# Shaping a nanobody against a YdhG-like protein

A lone tryptophan, in the company of tyrosines, methionines and basic residues, marks the site studied here on a YdhG-like domain-containing protein from Pseudooceanicola. All structures and binding effects below were computed, and none was measured.

Target sequence: MRSEATHIDDYLAELSAEQRDIVASLRHLVHAHLPQGWDETMNWGMISYDIPLEKSGKTYNGKPLMFAAIGAQKHHVGLYLCGLYCKADRKAAFEAAYTASGRKLDMGKSCLRIRHKDQIDPDSIAQALSAVTVEEFIEASRR

Starting nanobody: EVQLVESGGGLVQAGGSLRLSCVASGITGEMLFNAWYRQPPGNERDWVATIFDGFTQYADSVKGRFTVSRDNAKNTLYLQMNSLEPEDTATYYCWDNDDEIWGQGTLVTVSS

Folding the sequences together gives this model.
């Protein structure tokens, strides 16, 4: 289900109180730990952390690359940790660290799924968010 | 409203190739996160491949033989399957993460 919101405040107004609280927590982590070089905007029906075209150059679809995203779904909030998809060892390390934290890991092929706020492991997410720089991510996208 | 329709399945000899298609209708904008899964007879649905933003990932069992791609102008997801083995026999499903929907499936049978 894709939101048509073009402003983040409108998107947040669509969410339940529980979803909004999870989204706020994840936004805080992204702002604190995702390496600089992105703009926070609405894209793909989600809060998207996009690398401007002036920094990346041309992309596969002519639009800014998504470096991370937060999207509320029917049964969970998804955190898209796009840097992990560039480096398989980083994704495995993230999954191991999350499991070691004692919190439930619900990692799909596309995103980390958060159903309740107590499932958030801030330390593992912080490490995943900082796993690659914007420059490393851009280079990986040029394959 | 959003619908996914797979096609291209059939009977093929081991070592052969097939190209599966998944056409999406009723979506707004472009597809971003899509995947192929397969369900062998009597088994659970297994992940095969993902295409996300421009990156692809594959299950170890199909890496090097299968290629996922997407034509955003046609809202169509593809799975090119080469060097098919009898173990690839399954019903193949496409998945759209944005709308959390499955297609109806297309059967692939690989004979020895």
């Amino acid at each position: 289900m894709r939101s048509e919101a073009t402003h983040i405040d409108d998107y947040l107004a669509e969410l339940s109180a529980e979803q909004r609280d999870i989204v706020a927590s994840l936004r805080h982590l992204v702002h604190a730990h995702l390496p600089q070089g992105w703009d926070e905007t609405m894209n793909w029906g989600m809060i998207s952390y996009d690398i401007p075209l002036e920094k990346s150059g041309k992309t596969y679809n002519g639009k800014p690359l998504m470096f991370a995203a937060i999207g509320a779904q029917k049964h969970h909030v998804g955190l898209y940790l796009c840097g992990l998809y560039c480096k398989a060892d980083r994704k495995a390390a993230f999954e191991a660290a999350y499991t070691a934290s004692g919190r439930k890991l619900d990692m799909g092929k596309s995103c980390l799924r958060i159903r309740h706020k107590d499932q958030i492991d801030p330390d593992s997410i912080a490490q995943a968010l900082s796993a690659v720089t914007v420059e490393e991510f851009i280079e990986a996208s040029r394959r | 409203e959003v619908q996914l329709v797979e096609s291209g399945g059939g009977l093929v000899q081991a070592g052969g190739s097939l190209r599966l298609s998944c056409v999406a209708s009723g979506i707004t904008g472009e597809m971003l996160f899509n995947a192929w899964y397969r369900q062998p007879p009597g088994n659970e649905r297994d992940w095969v491949a993902t295409i996300f933003d421009g990156f692809t990932q594959y299950a170890d069992s199909v890496k090097g033989r299968f290629t996922v791609s997407r034509d955003n102008a046609k809202n169509t997801l593809y799975l090119q399957m080469n060097s098919l083995e009898p173990e690839d026999t399954a019903t193949y499903y496409c998945w759209d993460n944005d709308d959390e929907i499955w297609g109806q499936g297309t059967l692939v049978t690989v004979s020895s």

Numbering runs sequentially along each chain, without an antibody scheme. Residues belong to the nanobody unless assigned to the target.

## 1. I27R+G54Q+N97E

Ile27 in CDR1 had no steady contact, Gly54 in CDR2 grazed target Tyr60, and Asn97 in CDR3 hydrogen-bonded to target Tyr80 and Ser110. Predicted binding was stronger than at the start, making this the running best.

Gln54 lay against target Thr59, Tyr60 and Leu65 and bonded to that tyrosine's backbone. Glu97 formed a salt bridge with target Arg113, while Arg27 found no steady partner. Either new attachment may have helped.

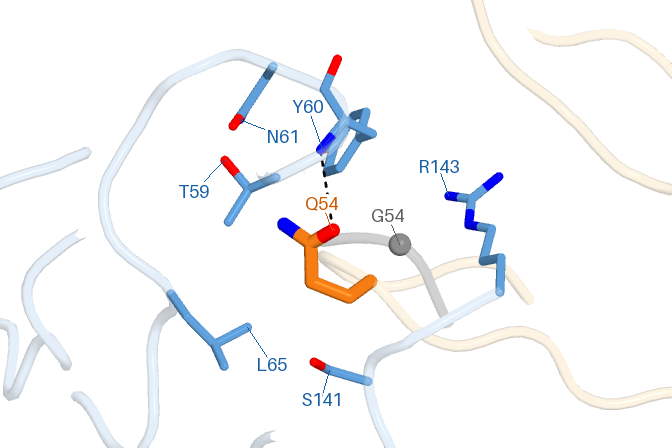
G54Q, with the old residue in gray and the new in orange, near target Thr59, Tyr60 and Leu65 in blue. Only one of the repeated predictions is pictured each time, with dashes for its possible hydrogen bonds; the description keeps to bonds found in a majority of the models.

## 2. M31F+E97N

Met31 brushed target Arg2, Trp44 and Tyr60, while Glu97 engaged target Ser110 and Arg113. The pair was predicted to be neutral and was not kept.

Phe31 stayed peripheral. Asn97 hydrogen-bonded to target Tyr80, perhaps offsetting the lost salt bridge.

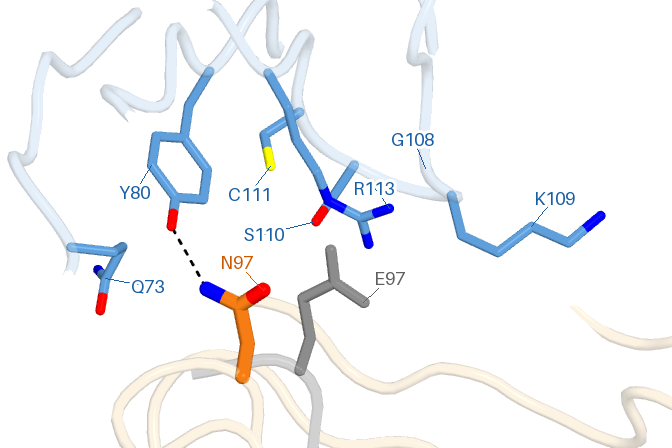
E97N beside target Tyr80, Ser110 and Arg113.

## 3. F52D+Q54Y

In CDR2, Phe52 rested on target Tyr85, and Gln54 on target Thr59, Tyr60 and Leu65. This design was far less likely to bind, by the model, and was dropped.

No reliable arrangement emerged. Replacing an aromatic contact with a carboxylate, which is costly to bury, was one plausible cause.

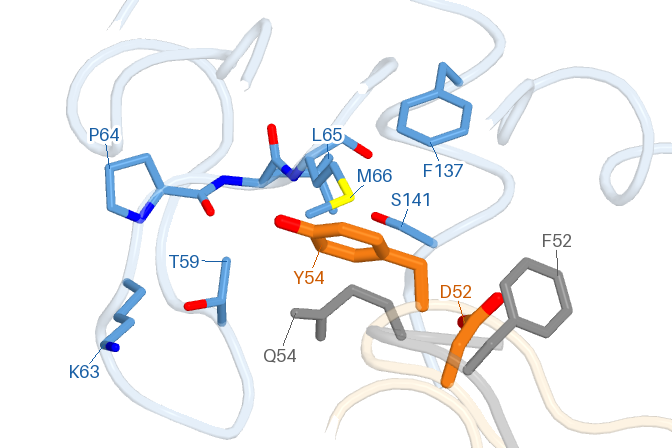
F52D+Q54Y laid onto the earlier pose, near target Leu65, Met66 and Phe137.

## 4. L32K+F52I+Q54V

Leu32 in CDR1 touched target Trp44 and Met66, Phe52 met target Tyr85, and Gln54 held the target's Tyr60 loop. Predicted binding was about unchanged, so the running best stood.

Lys32 kept leucine's partners, Ile52 retained target Tyr85, and Val54 touched target Tyr60 and Ser141. Preserved hydrocarbon packing may explain the tolerance.

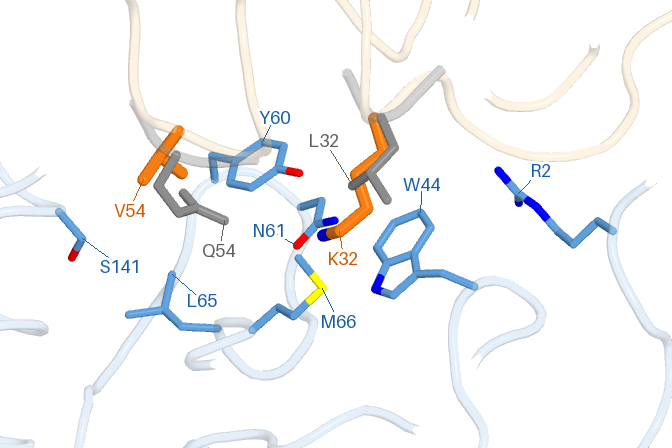
L32K+Q54V with target Trp44, Tyr60, Met66 and Ser141.

## 5. L32V+Q54W

Leu32 again started against target Trp44 and Met66, and Gln54 against the target's Tyr60 loop. These swaps were predicted to be neutral and were left behind.

The shorter Val32 lost target Met66. Trp54 reached target Phe137, Ala140 and Ser141, but Phe55 lost the latter two, suggesting that packing was mostly redistributed.

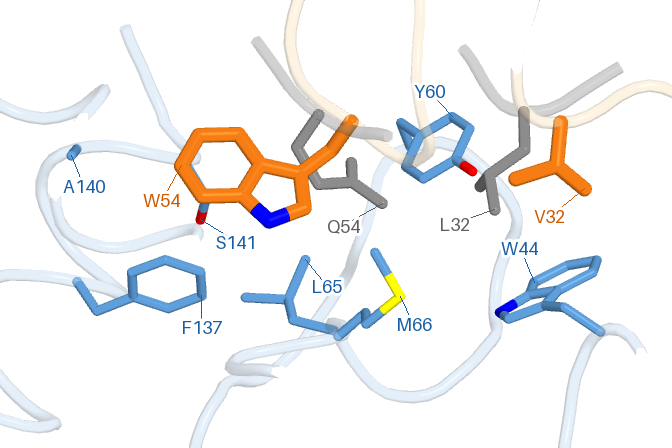
L32V+Q54W among target Trp44, Tyr60, Met66 and Phe137.

## 6. D99A+E100N

In CDR3, Asp99 skimmed target Met1, and Glu100 skimmed target His76 and Arg113. The design was expected to be a weaker binder and was set aside.

Its placement was uncertain. Removing two negative charges may have reduced attraction to this basic site, since electrostatic forces act beyond direct contact.

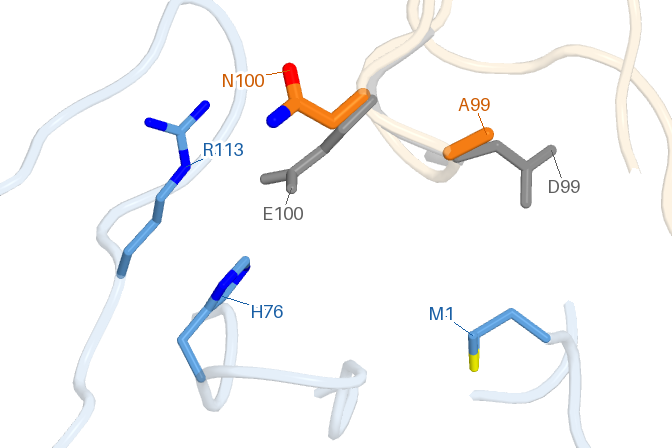
D99A+E100N laid onto the earlier pose, near target Met1, His76 and Arg113.

## 7. L32F+F52L

Leu32 sat on target Trp44 and Met66, and Phe52 on target Tyr85. Exchanging their side chains was predicted to destabilize the complex, and the running best remained.

Without a dependable structure, contacts could not explain the loss, and neither swap could be blamed alone.

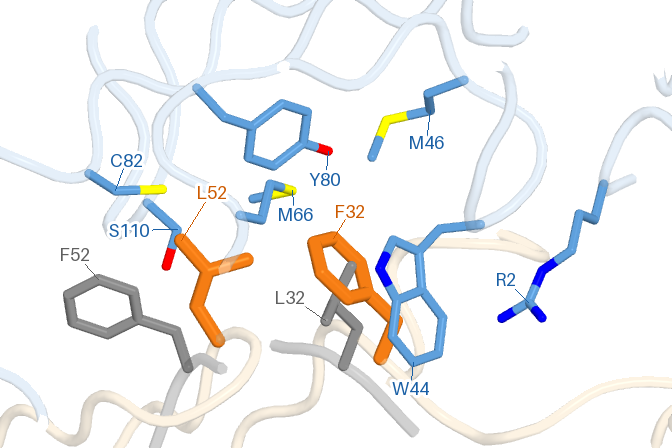
L32F+F52L near target Trp44, Met46, Met66 and Tyr80.

## 8. F33N+F55Y

Phe33 in CDR1 leaned on target Tyr80 and Ser110, and Phe55 in CDR2 on target Phe137, Ala140 and Ser141. The swaps were predicted to be beneficial, and both were carried forward.

Asn33 hydrogen-bonded to target Ser110. Tyr55 bonded to the target's Met66 backbone while touching its Cys82 and Phe137, and Phe52 gained packing too. Supplying polar partners while keeping a ring at position 55 probably suited this mixed surface.

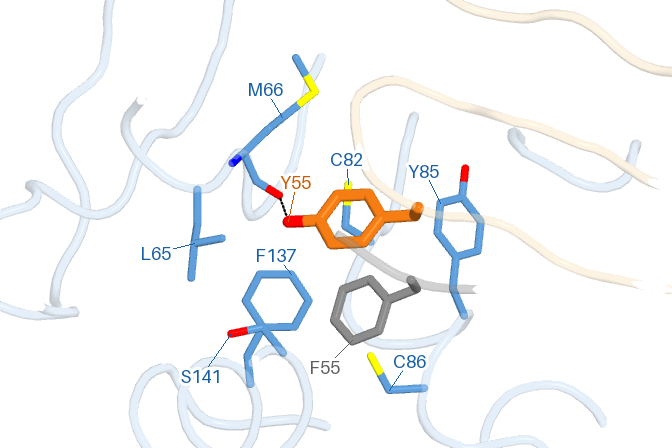
F55Y beside target Met66, Cys82 and Phe137.

## 9. L32F+Q57M

Leu32 now touched only target Trp44, and Gln57 in CDR2 bonded to the backbone of target Lys109. Expected to be a stronger binder, this design became the running best.

Phe32 spanned target Trp44, Met46, Met66 and Tyr80, an aromatic and sulfur-rich patch well suited to a ring. Met57 lay along target Tyr85, Lys109 and Ser110. Since L32F also appeared in design 7, the accompanying residues apparently mattered.

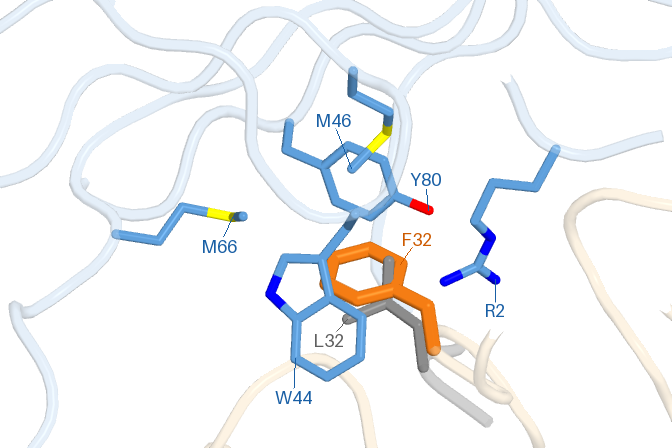
L32F among target Trp44, Met46, Met66 and Tyr80.

## 10. G29S+T50Y

Gly29 in CDR1 scarcely reached target Arg2, and Thr50 in CDR2 lightly touched target Lys109 and Ser110. Predicted binding was much weaker, and neither swap was kept.

Both new residues engaged those partners more closely, but Asp53 lost its hydrogen bond to target Trp44. The bulky tyrosine may have shifted the interface, buying local contacts at a cost elsewhere.

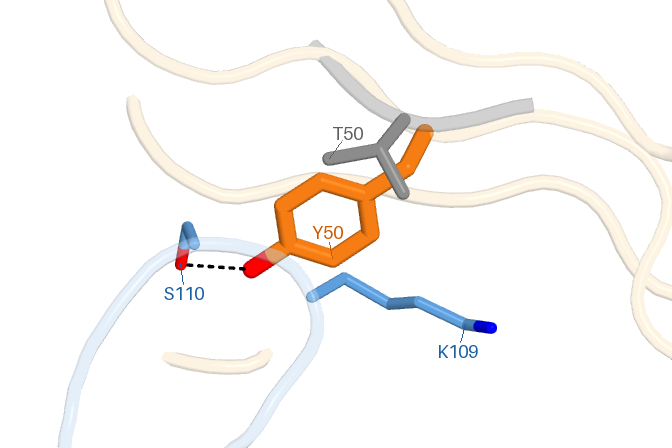
T50Y beside target Lys109 and Ser110.

## 11. N33F+F52S+E97N

Asn33 hydrogen-bonded to target Tyr80 and Ser110, Phe52 pressed against both, and Glu97 paired with target Arg113. The combination was predicted to be strongly deleterious and was discarded.

The model could not settle on a placement. Phe33 and Asn97 had been tolerated earlier, so suspicion fell on the small, polar Ser52, though it was not tested alone.

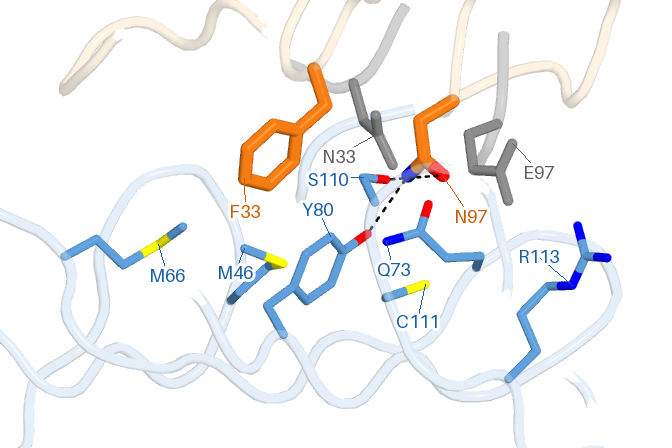
N33F+E97N near target Tyr80, Ser110 and Arg113.

## 12. T28Y+F32L

Thr28 in CDR1 bonded to the backbone of target Met1, while Phe32 covered the target's Trp44 patch. By the model, this design was less likely to bind, and it was not adopted.

Tyr28 lost the backbone bond, and Leu32 reached only target Trp44. Either loss could have contributed.

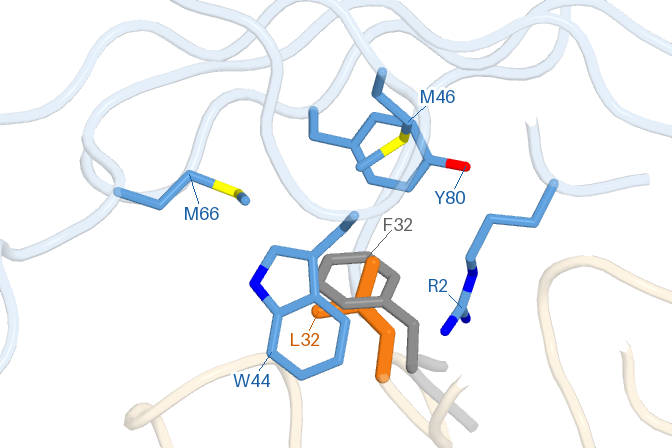
F32L with target Trp44, Met46, Met66 and Tyr80.

## 13. E30P+N33S

Glu30 in CDR1 touched target Trp44 and bonded through its backbone to target Arg2. Asn33 engaged target Tyr80 and Ser110. The swaps were predicted to stabilize the complex and joined the running best.

Pro30 preserved glutamate's contacts, and Ser33 still rested on target Tyr80 and bonded to target Ser110. Gln54 gained a bond to the target's Lys63 backbone. Proline may have stiffened the loop, or the smaller serine may have allowed closer seating.

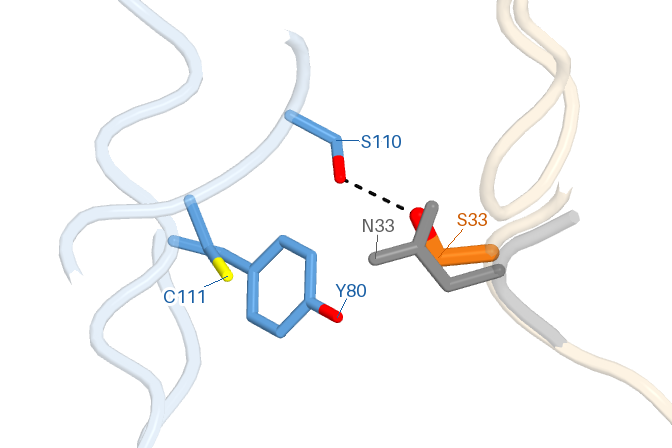
N33S beside target Tyr80, Ser110 and Cys111.

## 14. T28P+F32L+D53E

Thr28 now only grazed target Met1 and Arg2, and Phe32 covered the target's Trp44 patch. Asp53 in CDR2 bonded to that tryptophan and touched target Met66. The result was expected to be a far weaker binder and was rejected.

Pro28 gained packing, and Leu32 kept phenylalanine's partners. Glu53 bonded to target Tyr60 instead, while Gln54 lost its bonds to target Tyr60 and Asn61. The longer acid may have disturbed this network.

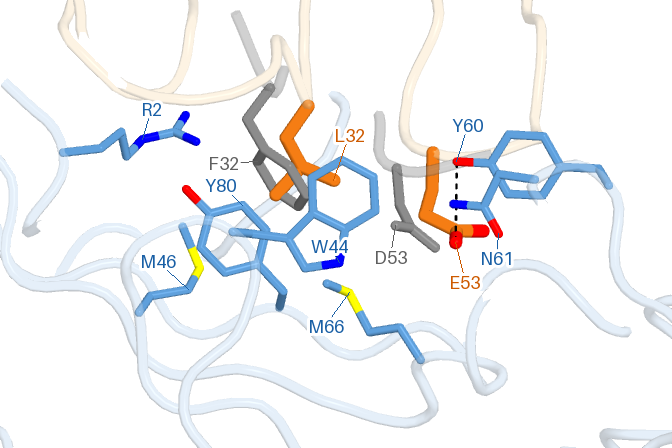
F32L+D53E near target Trp44, Tyr60, Asn61 and Met66.

## 15. P30W+T50W+D99H

Pro30 contacted target Arg2 and Trp44, Thr50 rested on target Lys109, and Asp99 brushed target His75. Predicted binding became much weaker, leaving the running best unchanged.

Trp30 lost target Trp44, Trp50 spread over target Tyr85, Lys109 and Ser110, and His99 stayed marginal. Gln54 again lost hydrogen bonds. As in design 10, bulk at position 50 may have displaced the loops.

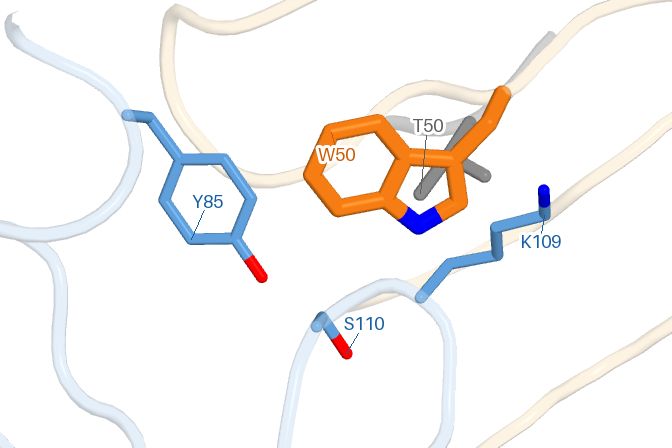
T50W beside target Tyr85, Lys109 and Ser110.

## What this target wants from a binder

Design 13 was the overall best, carrying I27R+E30P+L32F+F33S+G54Q+F55Y+Q57M+N97E. Its interface was confidently modelled, and its predicted binding was far stronger than at the start.

Final sequence: EVQLVESGGGLVQAGGSLRLSCVASGRTGPMFSNAWYRQPPGNERDWVATIFDQYTMYADSVKGRFTVSRDNAKNTLYLQMNSLEPEDTATYYCWDEDDEIWGQGTLVTVSS

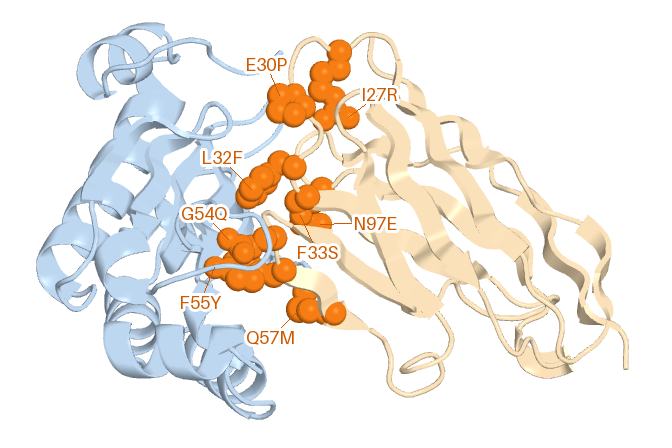
The final complex, with the target pale blue, the nanobody pale orange and the changed side chains as orange spheres.

The predictions favored a hydrophobic center: Phe32 on the target's Trp44 patch, a nonpolar residue such as Phe52 against target Tyr80 and Tyr85, and Met57 along target Tyr85 and Lys109. Around it they favored compact Pro30 and Ser33, with Asp53, Gln54 and Tyr55 supplying hydrogen bonds, although position 54 also tolerated nonpolar residues. An acidic CDR3 complemented the site, pairing Glu97, Asp98 and Glu100 with target Arg113, Arg2 and Arg115, respectively.

The predictions disfavored designs with large aromatics at position 50, small polar residues at 52, a longer acid at 53, or both acids removed from 99 and 100. Because swaps always came in groups, each of these preferences remains an inference.